The target was HCG48_11590, a UPF0102 family protein from Cyanophyceae. Its binding site combined a helical surface with neighbouring loops that carry prolines and acidic side chains. The binder was an antibody Fv.

Target sequence: MSHPPPSGDFPAPRNADPGRAGEDLIARYLHAKGWQILHRRWRCRWGEIDVIALDPTGGTLPTPTLAFVEVKTRNRRSWDAGGLLALTPKKQAKLWKAAGLFLGQFPDFADYPCRFDLALVVREGTTLAIADYLPSAFEQ

Starting design: VH: QVQLVQSGAEVKKPGSSVKVSCKASGGTFINIGDHWVRQAPGQGLEWIGRIRLELGVTNYNQKFKGRATITADKSTSTAYMELSSLRSEDTAVYYCARIVLIDNSHHFYWGQGTLVTVSS VL: QIQLTQSPSSLSASVGDRVTITCSASSSVSYIYWYQQKPGKAPKAWIYYTSRLQSGVPSRFSGSGSGTDYTLTISSLQPEDFATYYCQQYSSVPRTFGGGTKVEIK

Folding the sequences together gives this model.
Amino acid sequence: MSHPPPSGDFPAPRNADPGRAGEDLIARYLHAKGWQILHRRWRCRWGEIDVIALDPTGGTLPTPTLAFVEVKTRNRRSWDAGGLLALTPKKQAKLWKAAGLFLGQFPDFADYPCRFDLALVVREGTTLAIADYLPSAFEQ
Amino acid sequence: QVQLVQSGAEVKKPGSSVKVSCKASGGTFINIGDHWVRQAPGQGLEWIGRIRLELGVTNYNQKFKGRATITADKSTSTAYMELSSLRSEDTAVYYCARIVLIDNSHHFYWGQGTLVTVSS
Amino acid sequence: QIQLTQSPSSLSASVGDRVTITCSASSSVSYIYWYQQKPGKAPKAWIYYTSRLQSGVPSRFSGSGSGTDYTLTISSLQPEDFATYYCQQYSSVPRTFGGGTKVEIK
């Protein structure tokens, strides 16, 4: 049986998950830069990592580097309200634990330098734009 | 310059255990991982396992079937490898190897080796 | 588990010769690492990420390759290059080494 089309009774907006659209944009952007996208929305008991990718140039490092990317998508007015600060220490700790679980399950990547990147995406109407990409947005 | 200094040679009986230490000194660095490798007399190199303490990642070569335990102490910059239920074929030089970042440069260091002899 | 086959297992060459050592992986790997080991000594990191020379390694050494086929080349062999050379992969666990290539100077 094929999936039925969405019902009109209680329709979810087609863009009800704006975070997914922003993550798609970031994944395409990184792929176009020659990065290898390893996982999308990787889940574990500590939370979810939006994009996991291998940066072959290392950014500021001289070696290939594993990037754990948090993607924040906000409407333009939310951005202008100045509500996007650095990740809280509690969120940072959870991301570190999630990265550890990822490397435990995918030990092939466990000898790369790791970093946590922040990607900022702005939604204006039906369009998305990358407002900023912050490599090494926090470090241990 | 970073140096890895291992504990001294040991002579062990079959069925016993050995714990080899590997202390890093010199300079400031970011530790990517502590690896353990052994080399039986006249033979090549064999990977035992790795710990990446900051991320809670530990992996072992399945060949050792849970006989190997790798730990680390960040406060002393020391890694340990314990091998239990020793057999004569475990006679080898045991090396620690550490991957570090220094001033955004990737460096591989090896300890001097620890000879473990297993004989009755 | 990825097996690495080094060729040749040993060689003898004259000072000044060009020497090439191969490392063939049983499946694709991202990078190969090379180590030099002299008798009675610990291995030394020599080449990392396939082609990057460790600090202090002479420029006569080079590394190359991709996929399953990798090489270490010494453009002009010197007496101090007498050693056994090992390749290693870091693409899968367990991390495996090639069997080594012993280089002897005639």
């Amino acid at each position: 049986m094929s999936h039925p089309p969405p019902s009109g009774d209680f329709p979810a907006p087609r863009n009800a998950d704006p975070g997914r659209a922003g993550e798609d944009l970031i994944a395409r952007y990184l792929h176009a830069k020659g990065w290898q996208i390893l996982h999308r929305r990787w889940r574990c008991r500590w939370g979810e990592i939006d994009v996991i990718a291998l940066d072959p140039t290392g950014g500021t490092l001289p070696t290939p580097t594993l990037a754990f990317v948090e993607v924040k998508t906000r409407n333009r007015r939310s951005w202008d309200a100045g509500g996007l600060l650095a990740l809280t220490p509690k969120k940072q700790a959870k991301l570190w634990k999630a990265a550890g679980l990822f490397l435990g399950q995918f030990p092939d990547f466990a000898d790369y330098p790791c970093r946590f990147d922040l990607a900022l995406v702005v939604r204006e109407g039906t369009t998305l734009a990358i407002a900023d990409y912050l490599p090494s947005a926090f470090e241990q | 310059q970073v140096q890895l200094v291992q504990s001294g040679a040991e002579v062990k009986k079959p069925g016993s255990s050995v714990k080899v230490s590997c202390k890093a000194s010199g300079g400031t660095f970011i530790n990517i991982g502590d690896h353990w490798v052994r080399q039986a007399p006249g033979q090549g190199l064999e990977w035992i396992g790795r710990i990446r303490l900051e991320l809670g990642v530990t992996n072992y070569n399945q060949k050792f079937k849970g006989r190997a335990t790798i730990t680390a102490d960040k406060s002393t910059s020391t890694a340990y490898m314990e091998l239990s239920s020793l057999r004569s074929e475990d006679t080898a030089v045991y090396y620690c190897a550490r991957i570090v970042l220094i001033d955004n440069s990737h460096h591989f260091y090896w300890g001097q080796g620890t000879l473990v002899t297993v004989s009755s | 588990q990825i097996q690495l086959t080094q060729s040749p297992s040993s060689l003898s060459a004259s000072v000044g010769d060009r020497v090439t050592i191969t490392c063939s992986a049983s499946s694709s790997v991202s990078y190969i690492y090379w180590y030099q080991q002299k008798p009675g000594k610990a291995p030394k990191a020599w080449i990392y990420y396939t082609s990057r020379l460790q600090s202090g390694v002479p420029s006569r050494f080079s590394g190359s390759g991709s996929g399953t086929d990798y090489t270490l080349t010494i453009s002009s062999l010197q007496p101090e290059d007498f050693a056994t050379y090992y390749c290693q992969q870091y693409s899968s666990v367990p991390r495996t080494f090639g069997g080594g290539t012993k280089v002897e100077i005639k």

Binder residues carry the prefix H: (heavy chain) or L: (light chain), and target residues have none. Numbering is sequential along each chain. Each variant was compared with the template, the best design up to that point. All structures and outcomes described here were predicted by computation, and none was checked by experiment.

## Variant 1: H:R52Y and L:R95K

In the starting design, H:R52 hydrogen-bonded to the backbone of A110 and Y112. L:R95 lay against D108, hydrogen-bonded to its backbone and formed a salt bridge with D111. With tyrosine and lysine in their respective places, the variant ranked far lower. No reliable binding mode emerged. Tyrosine cannot reproduce arginine's spread of hydrogen-bond donors, but this pair alone could not show which replacement was responsible.

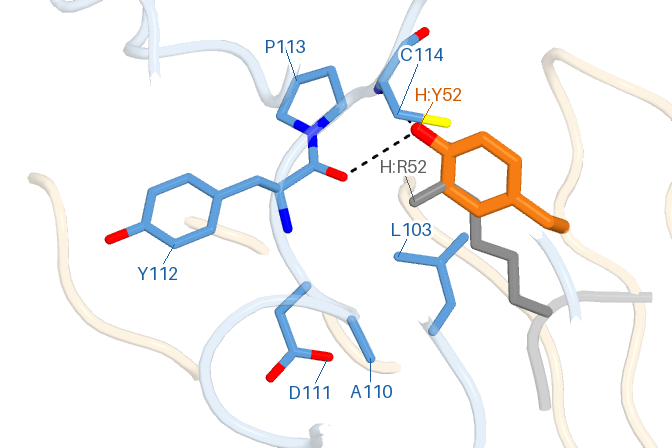
H:R52Y is shown near A110, D111 and Y112, with the old side chain gray, the new one orange and target residues blue. Only one of the repeated predictions is pictured each time, with dashes for its possible hydrogen bonds; only those that persist from model to model count as bonds in the text.

## Variant 2: H:I99L and L:Y49L

Leucine replaced both H:I99, which touched D111, and L:Y49, which rested on P64. The pair was predicted to be strongly beneficial, and this variant became the template. H:L99 kept the contact with D111, while L:L49 reached T63 as well as P64. A better steric fit at either position may have been the cause, but the contributions were not separated.

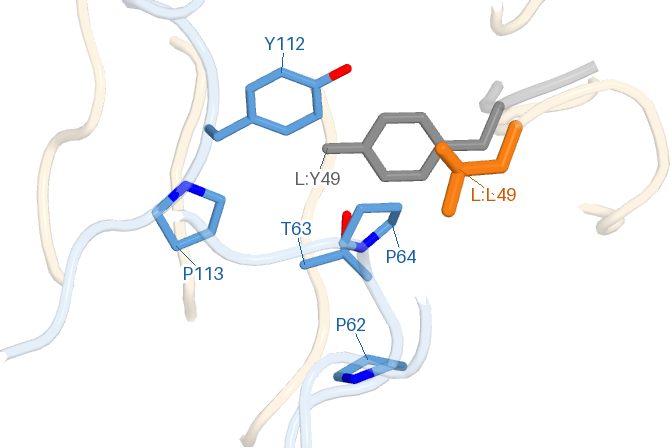
L:Y49L is shown beside P62, T63 and P64.

## Variant 3: H:I32P and H:V57L

H:I32, in contact with D111 and P113, became proline, and H:V57, against G100 and L103, became leucine. The variant ranked far below the template and could not be placed on the target with confidence. Proline may have distorted the first heavy-chain binding loop, or the longer leucine may have crowded the target helix.

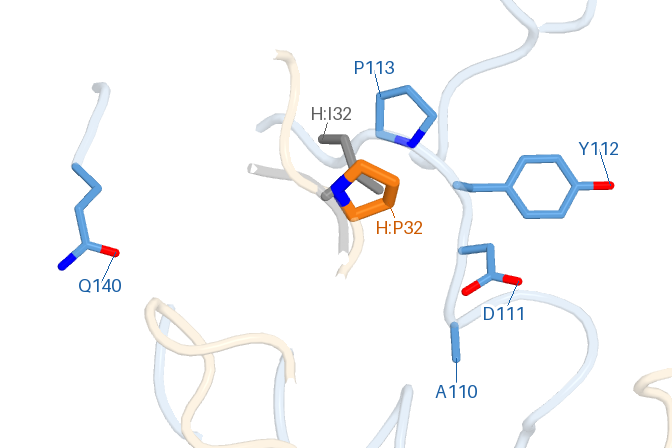
H:I32P is shown with D111, Y112 and P113.

## Variant 4: H:H106F and L:V93T

Phenylalanine replaced H:H106, which hydrogen-bonded to T63 and lay against both T63 and P113. Threonine replaced L:V93, which touched P107 and bonded through its backbone to D108. The predicted effect was neutral, and the template was retained.

H:F106 kept the packing without the hydrogen bond, whereas L:T93 kept the backbone bond without the P107 contact. Each replacement roughly preserved shape, which may have mattered more here than polarity.

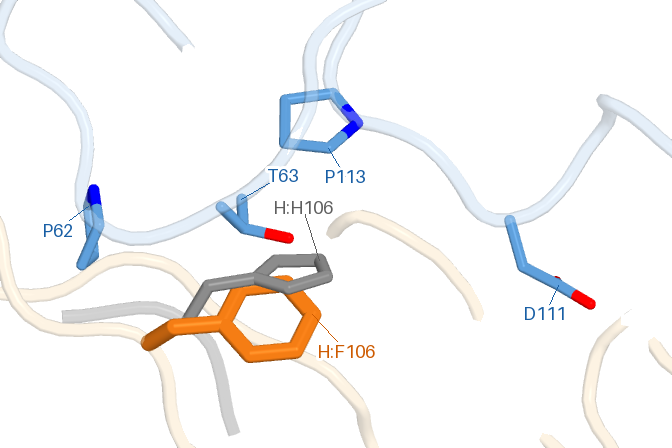
H:H106F is shown near T63 and P113.

## Variant 5: L:R95L

L:R95, the partner of the D111 carboxylate and the D108 backbone, was changed to leucine alone. This replacement was predicted to be strongly deleterious, and it left no dependable model of the complex. Leucine has neither a charge nor a side-chain donor, so it probably left the acidic D111 poorly compensated.

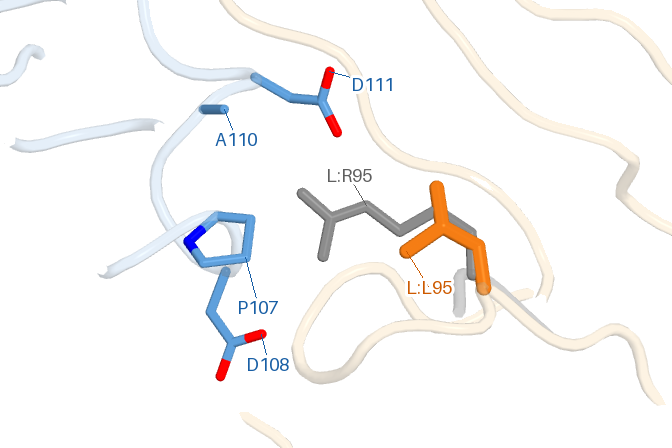
L:R95L is laid onto the template's pose beside D108 and D111.

## Variant 6: L:Y90P and L:R95L

The same leucine replacement was combined with proline in place of L:Y90, whose ring lay against D111. Again the design ranked far lower, with its placement unresolved. Since L:R95L had been enough to cause a large drop, the result said little about the proline.

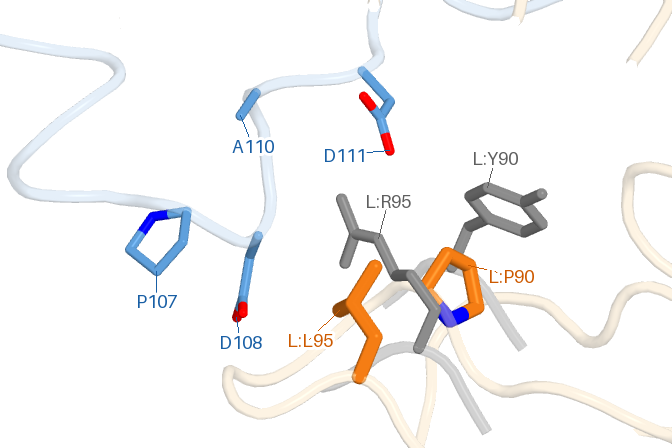
L:R95L and L:Y90P are shown with P107, D108 and D111.

## Variant 7: H:I32L and H:V57I

Leucine replaced H:I32, the neighbour of D111 and P113, and isoleucine replaced H:V57, the neighbour of G100 and L103. The variant ranked level with the template and was not carried forward.

H:L32 touched only P113, H:I57 touched only L103, and H:H106 lost its contact with P113. These positions apparently tolerated some repacking among aliphatic side chains, although the proline and leucine pair of variant 3 had exceeded that tolerance.

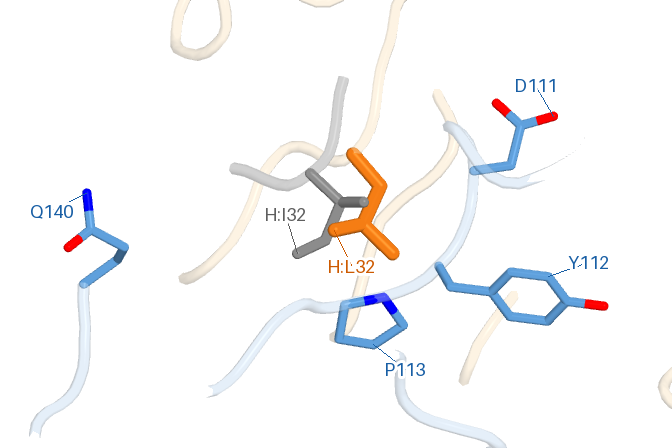
H:I32L is shown beside D111 and P113.

## Variant 8: L:S92G

L:S92, which only grazed D108, was reduced to glycine. The replacement was predicted to be deleterious. L:G92 had the same marginal contact, so the contacts did not explain the result. One possibility is that glycine loosened the loop that presents L:V93 and L:R95 to the target.

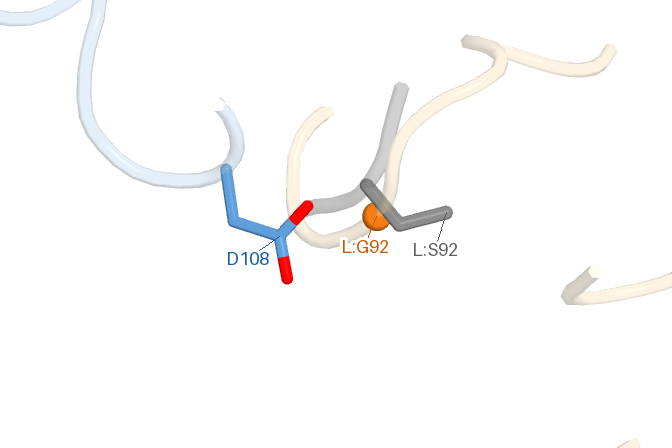
L:S92G is shown next to D108.

## Variant 9: H:R52T and H:N104S

Threonine replaced H:R52, the donor to the backbone of A110 and Y112, and serine replaced H:N104, which lay against L61 and P62. Together they ranked far lower, and no convincing complex was obtained. Threonine was probably too short to reach the backbone carbonyls, though a cost from the smaller serine could not be excluded.

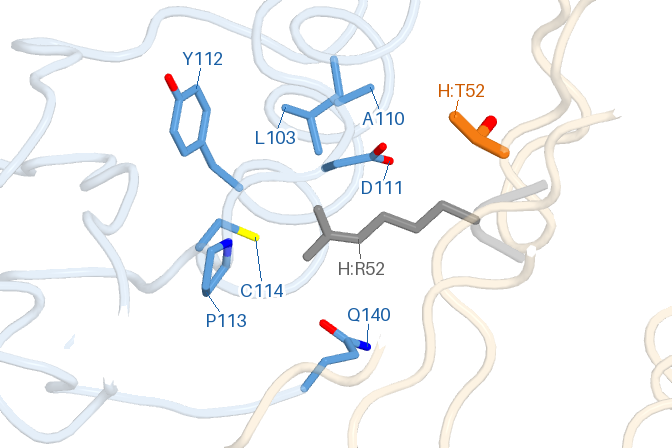
H:R52T is shown with A110, Y112 and C114.

## Variant 10: L:L49N and L:Y90V

L:L49, which covered T63 and P64, became asparagine, and L:Y90, which adjoined D111, became valine. The prediction was strongly deleterious.

L:N49 made no persistent contact with the target, and L:V90 merely brushed P107 and D108. Elsewhere, L:R52 lost a hydrogen bond to the P62 backbone, while H:R50 gained one to the A110 backbone. Lost packing at one or both replaced positions probably outweighed that gain.

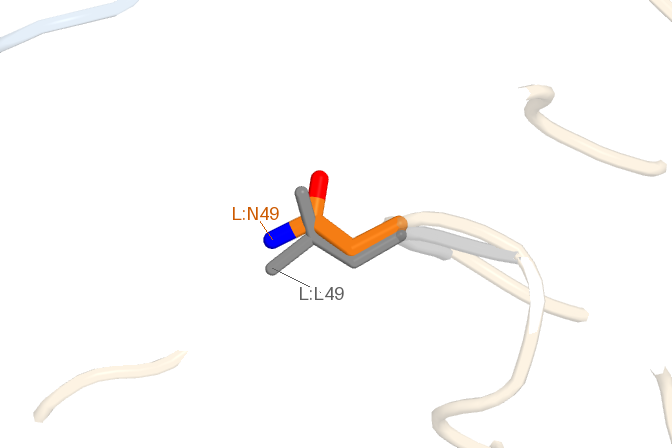
L:L49N is shown with the old binder laid onto the new pose and no target residue near enough to be drawn.

## Variant 11: H:I30Y and H:R52Y

Tyrosine replaced both H:I30, which scarcely reached Q140, and H:R52, which bonded to the main chain of A110 and Y112. This variant ranked far below the template, and its orientation on the target was uncertain. It shared the loss of H:R52 with variants 1 and 9, which made that loss the likelier cause, though each included a second replacement.

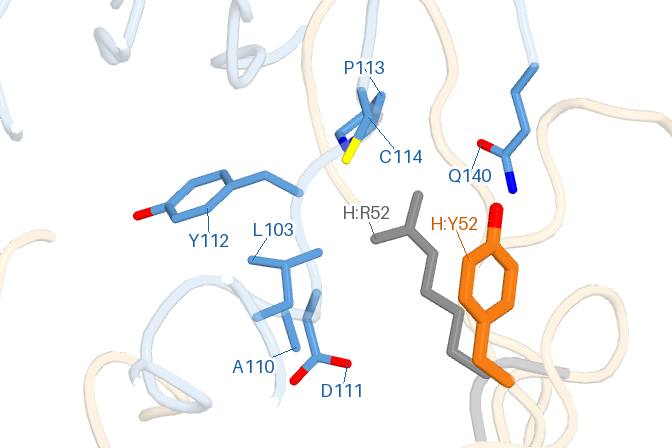
H:R52Y is laid onto the template's pose near A110, Y112 and Q140.

## Variant 12: H:R52K

A single replacement put lysine in place of H:R52, opposite the backbone carbonyls of A110 and Y112. It was predicted to be strongly deleterious and gave no trustworthy binding mode.

Positive charge alone therefore appeared insufficient here. The flat guanidinium group of arginine can bridge separate carbonyls in a way that the compact ammonium group of lysine may not. The same requirement would account for the tyrosine and threonine variants.

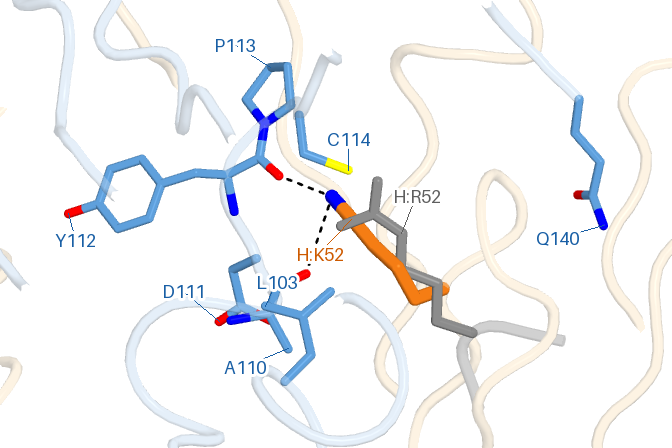
H:R52K is shown near A110, D111 and Y112.

## Variant 13: L:R95S

Serine replaced L:R95, which paired with D111 and bonded to the D108 backbone. The design ranked far lower, and its interface could not be modelled reliably. A small polar residue thus did no more than leucine to stand in for arginine, suggesting a need for reach, positive charge or both.

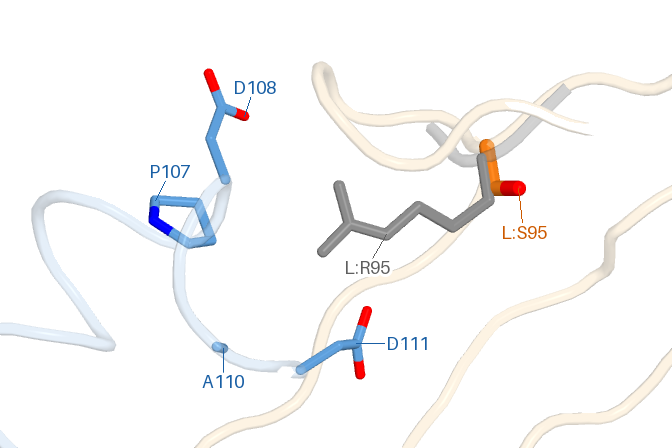
L:R95S is laid onto the template's pose near P107, D108 and D111.

## Variant 14: H:N104Q and H:S105V

H:N104, against L61 and P62, was lengthened to glutamine, and H:S105, at the fringe of P62, became valine. The pair was predicted to be neutral, so the template stayed unchanged. H:Q104 kept both neighbours, and H:V105 had no stable target contact. The packing that mattered along this loop was presumably preserved.

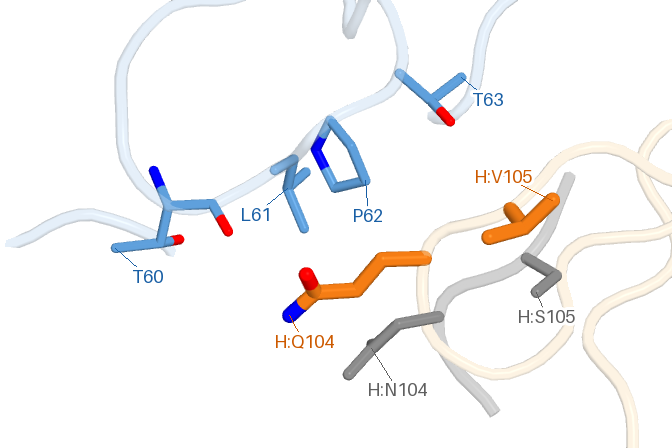
H:N104Q and H:S105V are shown along T60, L61, P62 and T63.

## Variant 15: H:L55F

H:L55, which touched W96, was replaced by phenylalanine. The variant ranked higher and became the template.

H:F55 retained W96 and also reached A99, G100 and L103 on the helix and C114 and F116 on the strand. Contacts appeared between H:E54 and W96 and between H:V57 and G104, while H:L99 lost its contact with D111. The larger aromatic side chain probably filled a hydrophobic recess that leucine had only bordered.

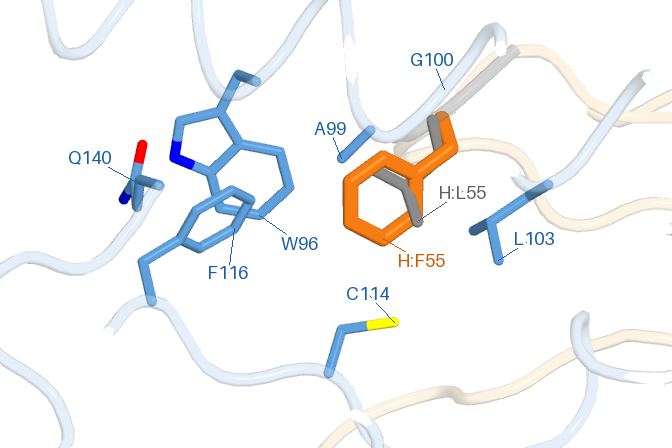
H:L55F is shown among W96, A99, G100, L103, C114 and F116.

## Variant 16: L:R95K

Lysine replaced L:R95, which in this template formed the D111 salt bridge and hydrogen-bonded to the backbone of P107 and D108. The ranking was essentially unchanged, and arginine was retained.

L:K95 kept the salt bridge but not the backbone bonds. Set against leucine and serine, this suggested that the main requirement was a positive charge within reach of D111. It also pointed to H:R52Y as the likely cause of the drop in variant 1, although the templates differed.

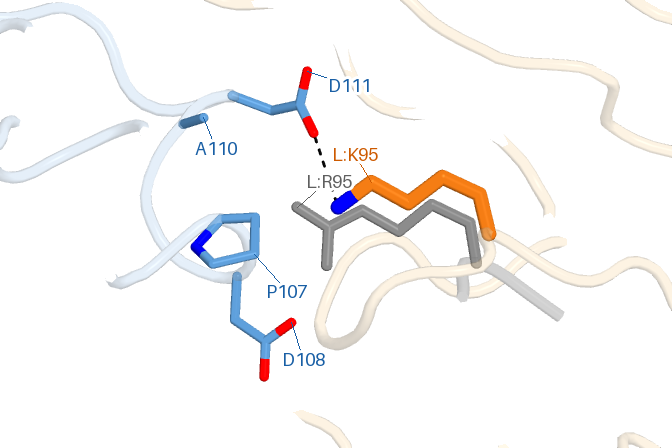
L:R95K is shown with P107, D108 and D111.

## Variant 17: L:L49Y and L:Y90F

L:L49, now touching only P64, was returned to tyrosine, and L:Y90, against D111, became phenylalanine. The combination was predicted to be beneficial and was carried forward.

L:Y49 covered T63 and P64, and L:F90 kept the D111 contact without a hydroxyl. L:Y31 shifted from P64 to Y112, H:R50 lost its bond to the P107 backbone, and H:H106 no longer touched P113. These mixed changes did not single out a cause. The return of tyrosine did caution against crediting the gain in variant 2 to L:Y49L alone.

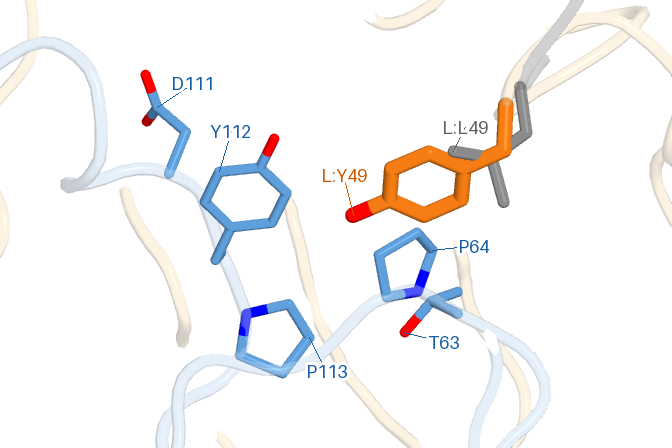
L:L49Y is shown near T63, P64 and Y112.

## What the predictions favored

Variant 17 was the best design overall and ranked far higher than the start, with a confidently predicted interface. It differed from the start by H:L55F, H:I99L and L:Y90F.

Final design: VH: QVQLVQSGAEVKKPGSSVKVSCKASGGTFINIGDHWVRQAPGQGLEWIGRIRLEFGVTNYNQKFKGRATITADKSTSTAYMELSSLRSEDTAVYYCARLVLIDNSHHFYWGQGTLVTVSS VL: QIQLTQSPSSLSASVGDRVTITCSASSSVSYIYWYQQKPGKAPKAWIYYTSRLQSGVPSRFSGSGSGTDYTLTISSLQPEDFATYYCQQFSSVPRTFGGGTKVEIK

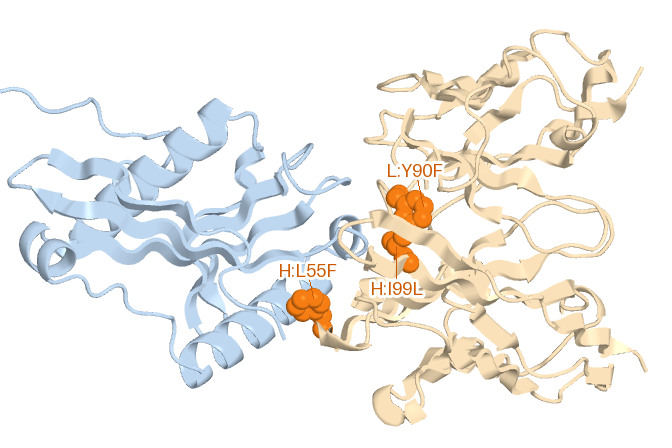
The final complex is shown with the target pale blue, the binder pale orange and the side chains introduced by H:L55F, H:I99L and L:Y90F as orange spheres.

The modelled interface centred on the target segment from P107 to P113. D111 formed salt bridges with H:R50 and L:R95 and a hydrogen bond with H:H35, while H:R52 engaged the adjacent backbone. The two arginines that were varied had different requirements: the predictions favored arginine specifically at H:52, but accepted either arginine or lysine at L:95.

Around this polar centre, they favored nonpolar packing. Phenylalanine was preferred to leucine at H:55, facing the patch formed by W96, L103 and F116. The higher-ranking designs also had an aromatic ring at L:90, leucine at H:99, and tyrosine or leucine at L:49, although these positions were varied only in pairs. Side chains of similar shape or character were tolerated at H:32, H:57, H:104, H:106 and L:93.

The predictions argued most clearly against replacing H:R52 or removing the charge at L:95, and more moderately against glycine at L:92. They also disfavored proline at H:32 combined with leucine at H:57, and asparagine at L:49 combined with valine at L:90.